# Mutating a nanobody against PqqD

The target is coenzyme PQQ synthesis protein D (PqqD).

Target sequence: MENMSKSSRVVVAEDVVSCDLAGEAAILDLKEGIYYGLNPVGARIWNLLQEPTTVDEILKVLLEEYDVELEECRRDVCDLIKELSDNGLILVS

Starting nanobody, numbered sequentially along the chain: QVQLVESGGGLVQAGGSLRLSCAASGFTSRNYKSGWYRQAPGKQRELVAAITSAGVTRYADFVKGRFTISRGNAKNTVYLQMNSLSVEDTAVYYCATDESLRLRDLEFDYWGQGTQVTVSS

This is the structural model for those sequences.
């Protein structure tokens, strides 16, 4: 798997619809017909991805909103971004 | 190495609920996925739900909000809460796991022995 640059821009894909369900997110990939779910922190990250952004910008927001360590947060964000990309739910440029 | 222990199966009346558990151990990677599959007699094994260590979930269409997959606080346990059960849900339920985060590809390297769920009318 290719590592994503920290300055790479990421944004939700075009054939994806989503909605908020009690602080979580439900995502439907219209092309594949697959439903995905995100927990509350994942839903927050997903909301930040509605506009083109970077991992570093996401981290800045999360560190202000949550009581987490930087390196743990970075690993968690990168894991989720990688997973969303591998499933075709976000675009990387 | 990776070991899976399922529990929670049994007999339940239609409309009832049941909670399945899968204890997994032996992972060498921070990144893994776990899922529940089921197989009724004479049918193909089919996905019920899956969840990754990053917390992303996927459900089969037939679940229709009735089942919830979740991870335990220890992160080595995966649960399937099954509500509004019907006779159609009768099957052997298998826990499966893999050291990847890709839920669009439902390939799993490790499988449990299965636990029987029987829903009576």
């Amino acid at each position: 798997m290719e590592n994503m640059s920290k300055s790479s821009r990421v944004v939700v894909a075009e054939d994806v619809v989503s909605c908020d369900l009690a602080g979580e997110a439900a995502i439907l990939d219209l092309k594949e017909g697959i439903y995905y779910g995100l927990n509350p922190v994942g839903a927050r990250i997903w909301n930040l991805l509605q506009e083109p952004t970077t991992v570093d910008e996401i981290l800045k927001v999360l560190l202000e909103e949550y009581d987490v360590e930087l390196e743990e947060c970075r690993r968690d964000v990168c894991d989720l971004i990688k997973e969303l990309s591998d499933n075709g739910l976000i675009l990387v440029s | 190495q990776v070991q899976l222990v399922e529990s929670g199966g049994g007999l339940v009346q239609a409309g009832g609920s049941l909670r399945l558990s899968c204890a997994a151990s032996g992972f060498t990677s921070r990144n893994y996925k776990s899922g529940w599959y089921r197989q009724a007699p004479g049918k193909q094994r089919e996905l019920v739900a899956a969840i990754t260590s990053a917390g992303v979930t996927r459900y089969a269409d037939f679940v229709k909000g009735r089942f919830t997959i979740s991870r335990g606080n220890a992160k080595n346990t995966v649960y399937l809460q099954m509500n509004s059960l019907s006779v159609e849900d009768t099957a052997v339920y298998y826990c499966a796991t893999d050291e990847s985060l890709r839920l669009r590809d439902l390939e799993f390297d490790y499988w449990g022995q299965g636990t029987q769920v029987t829903v009576s009318s």

Every structure and binding outcome here is predicted, not measured.

## T57L

Problem: How does T57L, in the binder's CDR2 loop, compare with the starting baseline?

Solution: It comes out behind in the prediction. L57 keeps the backbone-to-backbone hydrogen bond with target G37 and rests against it, but loses threonine's additional bond there. The new packing, including binder A54 against target D79, apparently fails to compensate.

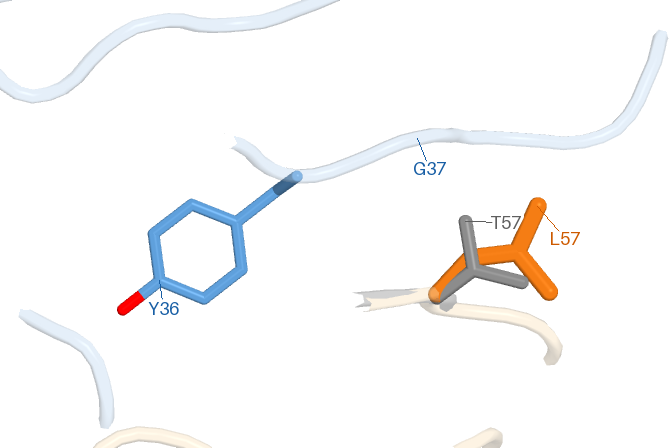
T57L beside target Y36 and G37, with the old side chain gray, the new one orange and target residues blue. Here and below, any dashes link polar atoms that lie close in one sampled model; the text counts only contacts that most of the models share.

## R58Y

Problem: What does R58Y do in CDR2?

Solution: The candidate falls far behind in the prediction. R58 lies against target I34, whereas the tyrosine variant cannot be placed reliably. A rigid ring may not fit where flexible arginine does.

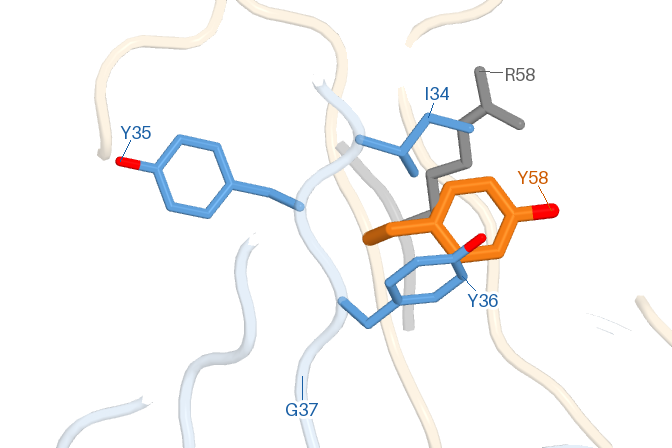
R58Y laid onto the earlier pose, near target I34, Y35, Y36 and G37.

## L101R

Problem: How does L101R, in CDR3, fare?

Solution: It comes out level in the prediction and is not kept. Leucine touches target D79 and E83. Arginine forms a salt bridge with D79, contacts K82 and E83, and adds a backbone hydrogen bond to N87, all without clear benefit.

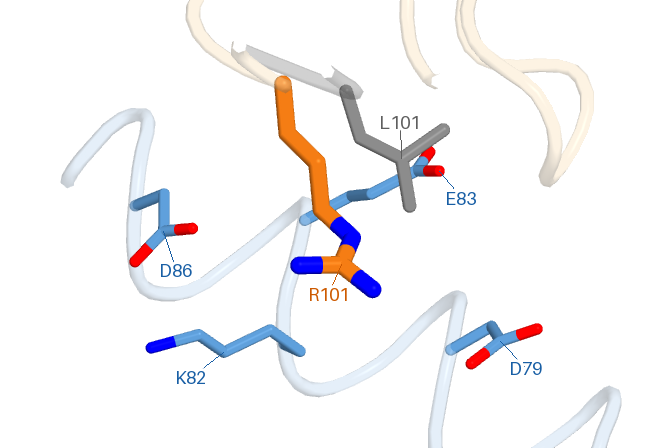
L101R among target D79, K82, E83 and D86.

## Y59L

Problem: Does the CDR2 mutation Y59L make a difference?

Solution: The prediction puts it ahead, making it the baseline. Both side chains only graze target Y35, so the contacts do not explain the gain.

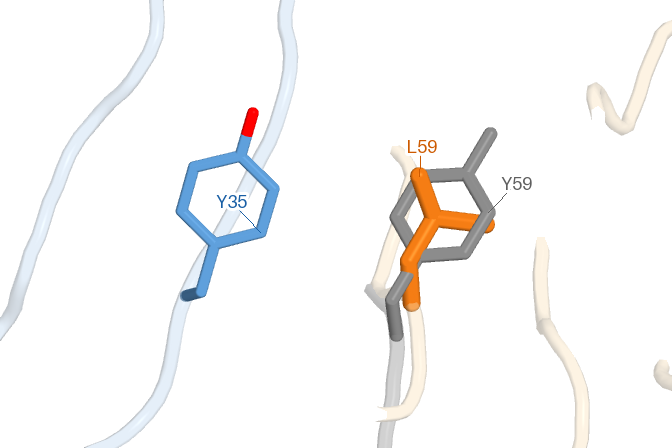
Y59L next to target Y35.

## G55L+R104T

Problem: What follows from G55L+R104T, spanning CDR2 and CDR3?

Solution: This pair comes out behind in the prediction. Position 55 hardly meets the target either way. T104 rests on target I34 but gives up arginine's salt bridge with E32 and hydrogen bonds to N87. Those losses may matter, though neither mutation is tested alone.

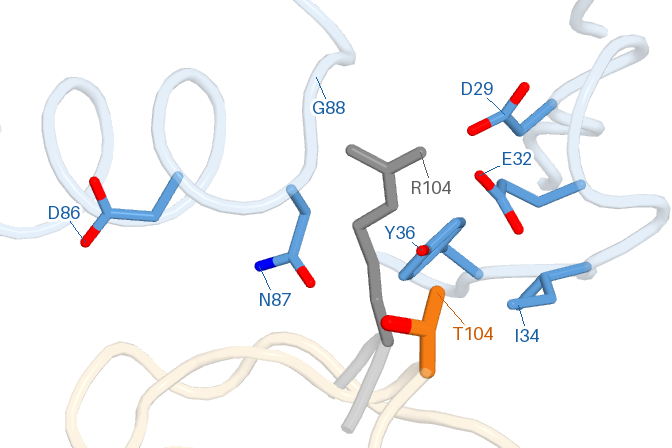
R104T near target E32, I34, Y36 and N87.

## T57F

Problem: Where does T57F, in CDR2, land?

Solution: It lands ahead in the prediction and joins the baseline. Like leucine, phenylalanine keeps only the backbone pairing of threonine's bonds to target G37, but it lies against L38 as well as G37, which may explain the difference. Binder S53 and A54 also gain hydrogen bonds to target E83, while binder R104 lets go of target N87.

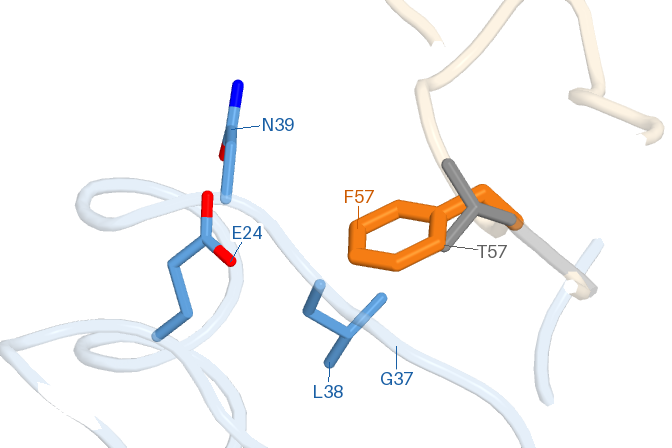
T57F with target E24, G37, L38 and N39.

## L101I+L103F

Problem: How does CDR3 respond to L101I+L103F?

Solution: In the prediction, the candidate trails the baseline. F103 retains leucine's contacts with target Y36 and N87. I101 adds packing against target K82 but loses the backbone bond to N87, and binder S53 loses its bond to target E83. Either mutation could be responsible.

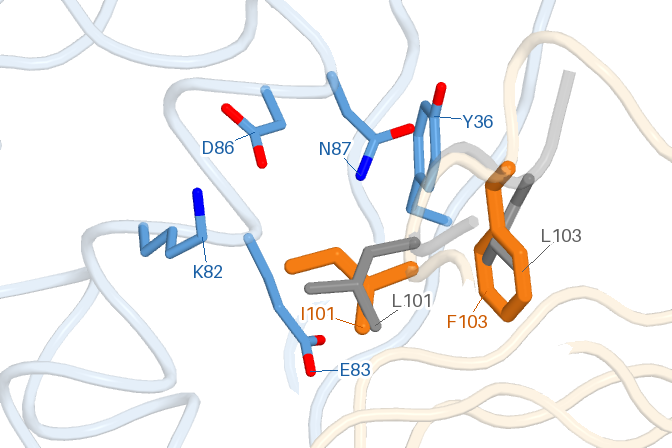
L101I+L103F near target Y36, K82, E83 and N87.

## L103I

Problem: What about L103I alone in CDR3?

Solution: It comes out behind in the prediction. Isoleucine preserves the packing against target Y36 and the backbone bond to N87, so the contacts offer no explanation. Branching nearer the backbone may suit this loop less well.

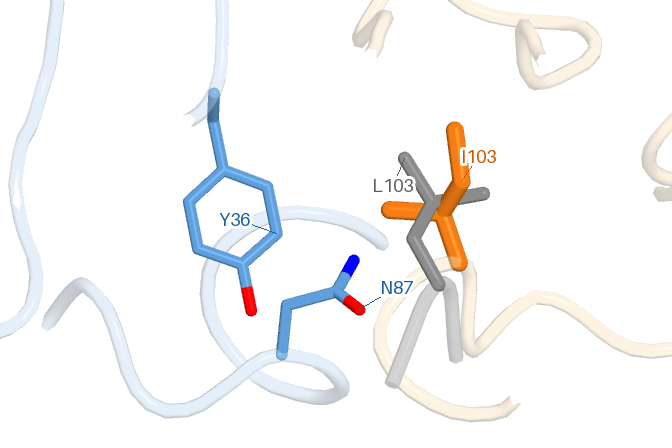
L103I beside target Y36 and N87.

## V56L+L101S

Problem: How does V56L+L101S, in CDR2 and CDR3, compare?

Solution: The pair comes out ahead in the prediction, and both mutations carry forward. V56 touches target Y36 and L38; the longer leucine also reaches L84, N87 and L89, spanning strand and helix. S101 keeps leucine's contacts with target E83 and N87, and binder R104 regains its hold on N87. Better filling of a largely hydrophobic patch by L56 is a plausible cause, though it is not isolated.

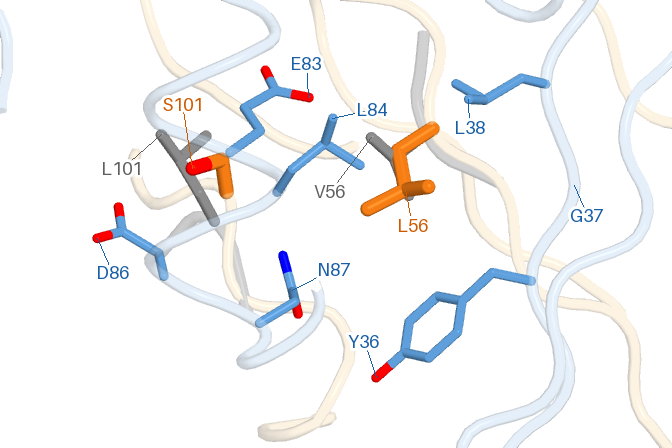
V56L+L101S among target Y36, L38, E83, L84 and N87.

## S53I+R58V+R104N

Problem: What does S53I+R58V+R104N do across CDR2 and CDR3?

Solution: It moves ahead in the prediction and becomes the baseline. I53 bonds to target E83 through its backbone, replacing serine's bond. V58 sits against target Y36, whereas arginine meets I34. N104 only brushes the target, giving up the salt bridge with E32 and the bond to N87. That bridge appears dispensable, but no single mutation can take the credit.

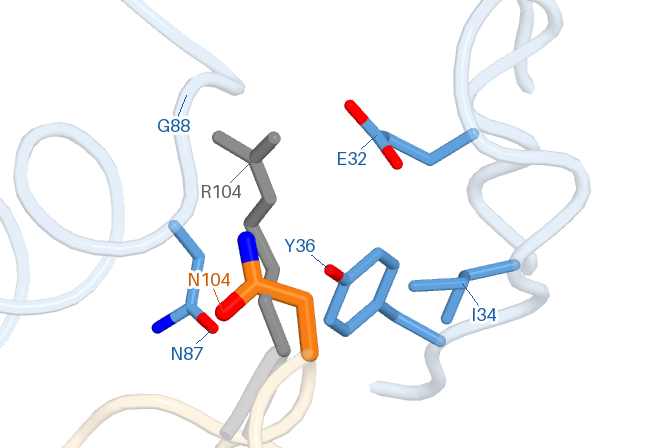
R104N near target E32, I34, Y36 and N87.

## R30S

Problem: Does R30S, in CDR1, change the ranking?

Solution: The prediction is about even, and R30 stays. Arginine forms a salt bridge with target D79 but also lies against the positive target R75. Serine makes no lasting contact, so attraction and repulsion may disappear together.

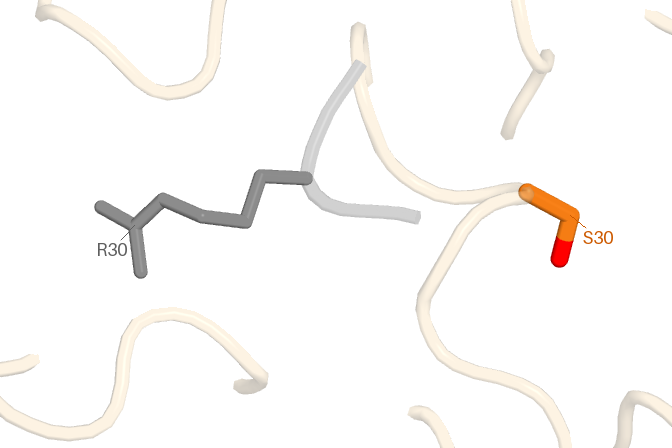
R30S with the old binder laid onto the new pose and no target residue near enough to draw.

## T52Y+R102T

Problem: How does T52Y+R102T, in CDR2 and CDR3, turn out?

Solution: The prediction places it behind. Y52 still touches target E83 but trades threonine's hydrogen bond there for one to N87, and binder L56 loses contact with N87. T102 drops arginine's faint contact with target D86 and N87. Disturbance around E83 may be the cost, although the mutations are not separated.

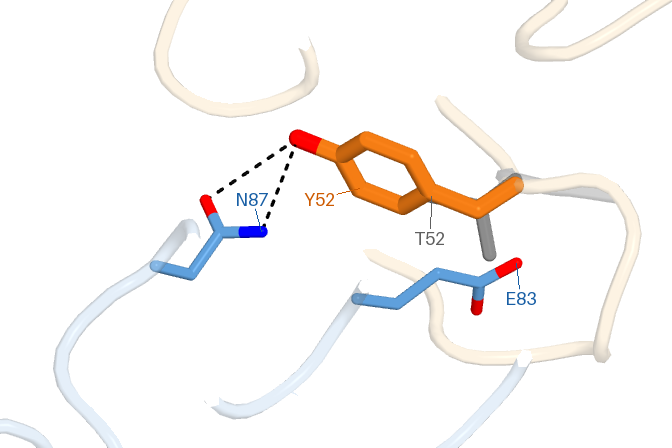
T52Y beside target E83 and N87.

## N31D

Problem: What is the effect of N31D in CDR1?

Solution: It ties with the baseline in the prediction and is not adopted. Asparagine only skims target K82 and D86. Aspartate forms a salt bridge with K82 but sits near the negative D86, and the effects plausibly cancel.

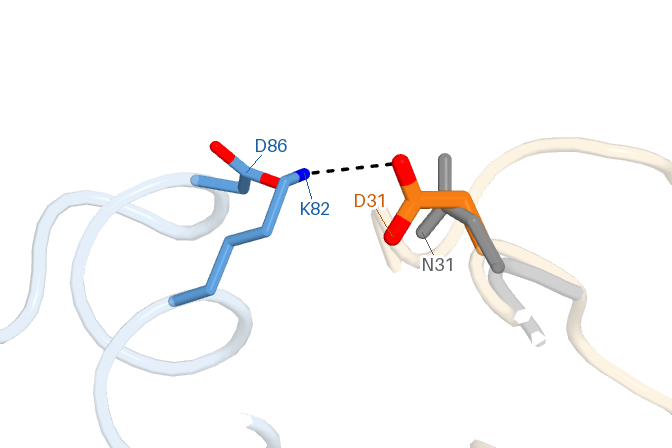
N31D with target K82 and D86.

## L56N

Problem: How does L56N fare in CDR2?

Solution: It comes out far behind in the prediction. Leucine nestles among target Y36, L38, L84, N87 and L89, while the asparagine variant finds no dependable binding position. Burying a polar amide in that mostly nonpolar patch is probably costly.

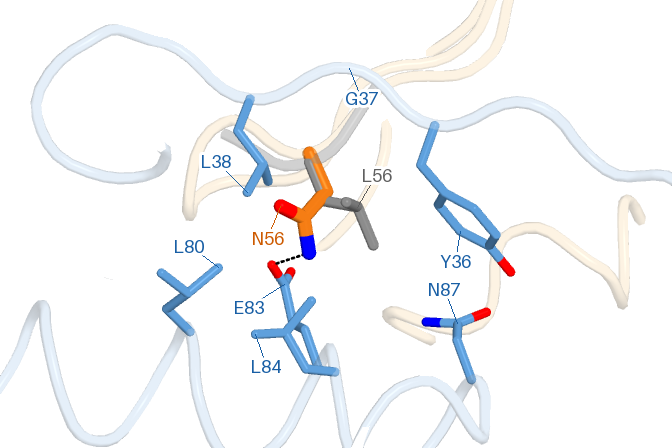
L56N among target Y36, L38, L84 and N87.

## I53S+S101Y+N104V

Problem: Where does I53S+S101Y+N104V, across CDR2 and CDR3, rank?

Solution: This candidate ranks behind in the prediction. Position 53 still bonds to target E83, Y101 adds packing and hydrogen bonds with target K82 and D86, and V104 settles against target I34. The added contacts do not account for the decline.

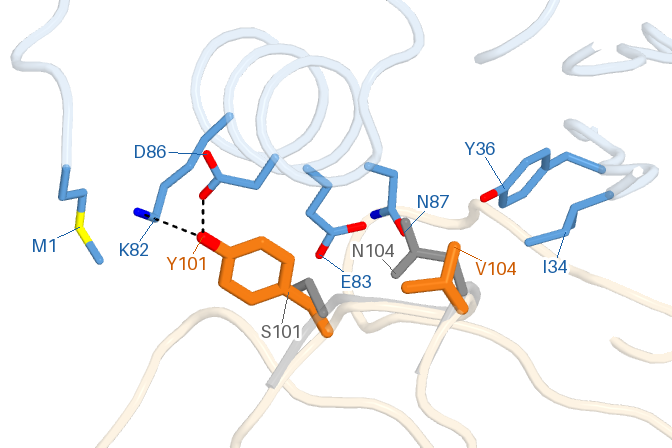
S101Y+N104V near target I34, K82, E83, D86 and N87.

## N31H+L56H+F57W

Problem: What comes of N31H+L56H+F57W, in CDR1 and CDR2?

Solution: The prediction leaves it far behind. No trustworthy complex emerges to compare with the baseline, where L56 fills the hydrophobic patch and F57 pairs with target G37. Given L56N, polar H56 is a reasonable suspect, but the other mutations may contribute.

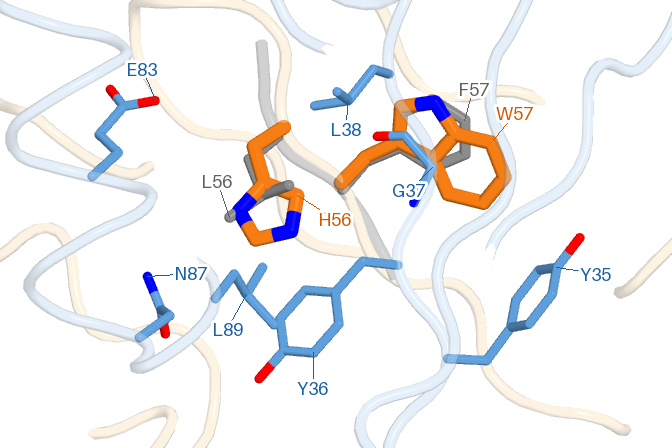
L56H+F57W beside target Y36, G37, L38 and L89.

## S101I+L103I+N104D

Problem: How does CDR3 take S101I+L103I+N104D?

Solution: The candidate drops far behind in the prediction. I101 adds packing against target K82 and D86, I103 keeps leucine's contacts, and D104 meets target I34. The contacts leave the drop unexplained, although L103I is already unfavorable alone, and a charge against nonpolar I34 may add a penalty.

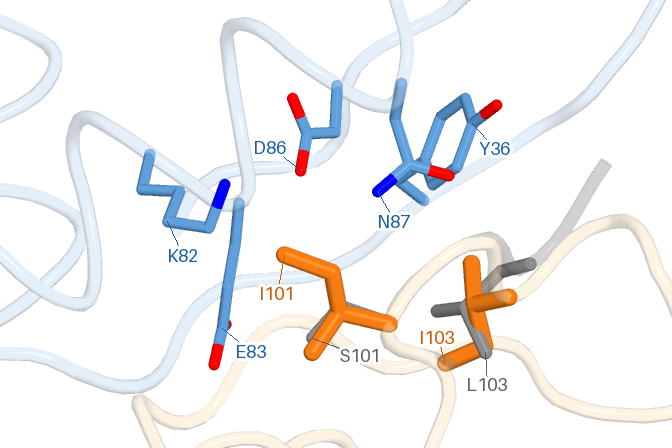
S101I+L103I near target Y36, K82, E83, D86 and N87.

## T52H+I53R+N104S

Problem: What happens with T52H+I53R+N104S, in CDR2 and CDR3?

Solution: It finishes far behind in the prediction. H52 keeps threonine's contacts with target E83, and position 104 stays peripheral. R53 exchanges the backbone bond to E83 for salt bridges with target D76 and D79, while binder A54 and S101 also lose hold of E83. The new charge pairs may pull the binder out of its fit against the helix.

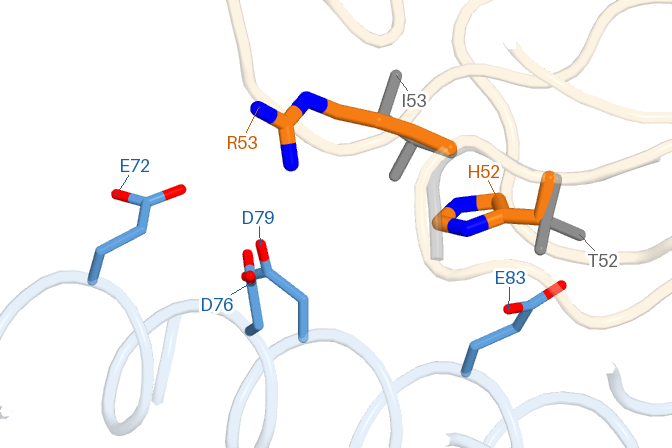
T52H+I53R with target E72, D76, D79 and E83.

## L56Y

Problem: How does L56Y, in CDR2, compare with the baseline?

Solution: Tyrosine comes out far behind in the prediction. The variant has no convincing placement on the target. The space leucine occupies between target Y36, L38 and L84 may be too tight for a ring tipped with a hydroxyl.

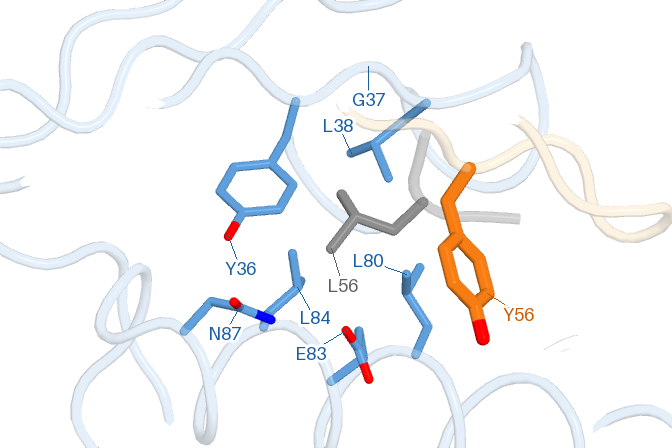
L56Y among target Y36, L38, L84 and N87.

## What the predictions favor

The best candidate is S53I+V56L+T57F+R58V+Y59L+L101S+R104N, which comes out far ahead of the start in the prediction and has a confidently modelled interface.

Final sequence: QVQLVESGGGLVQAGGSLRLSCAASGFTSRNYKSGWYRQAPGKQRELVAAITIAGLFVLADFVKGRFTISRGNAKNTVYLQMNSLSVEDTAVYYCATDESSRLNDLEFDYWGQGTQVTVSS

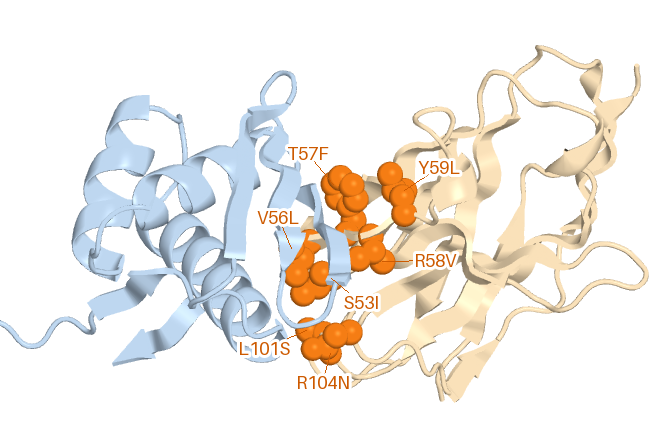
The final complex, with the target pale blue, the binder pale orange and side chains that differ from the start as orange spheres.

The predictions favor an interface carried by CDR2. Binder position 56 suits leucine, which bridges target Y36 and L38 to L84, N87 and L89. Phenylalanine at 57 keeps the backbone pairing with target G37 while covering L38. Valine at 58, against target Y36, is accommodated, and leucine at 59 helps for reasons the contacts do not show.

On the target's helix, E83 takes hydrogen bonds from binder T52 and the backbone of I53 and A54. In CDR3, S101 and L103 bond to target N87 through their backbones; a small side chain suffices at 101, and leucine is preferred to isoleucine at 103. Binder R30 and framework K75 add salt bridges to target D79 and D76, respectively, though R30 is replaceable.

The predictions argue against polar or bulky aromatic residues at 56, tyrosine at 58, and combinations that loosen the hold on target E83. Extra salt bridges to the helix bring no predicted gain in these candidates, so fit appears to matter more than added charge pairs.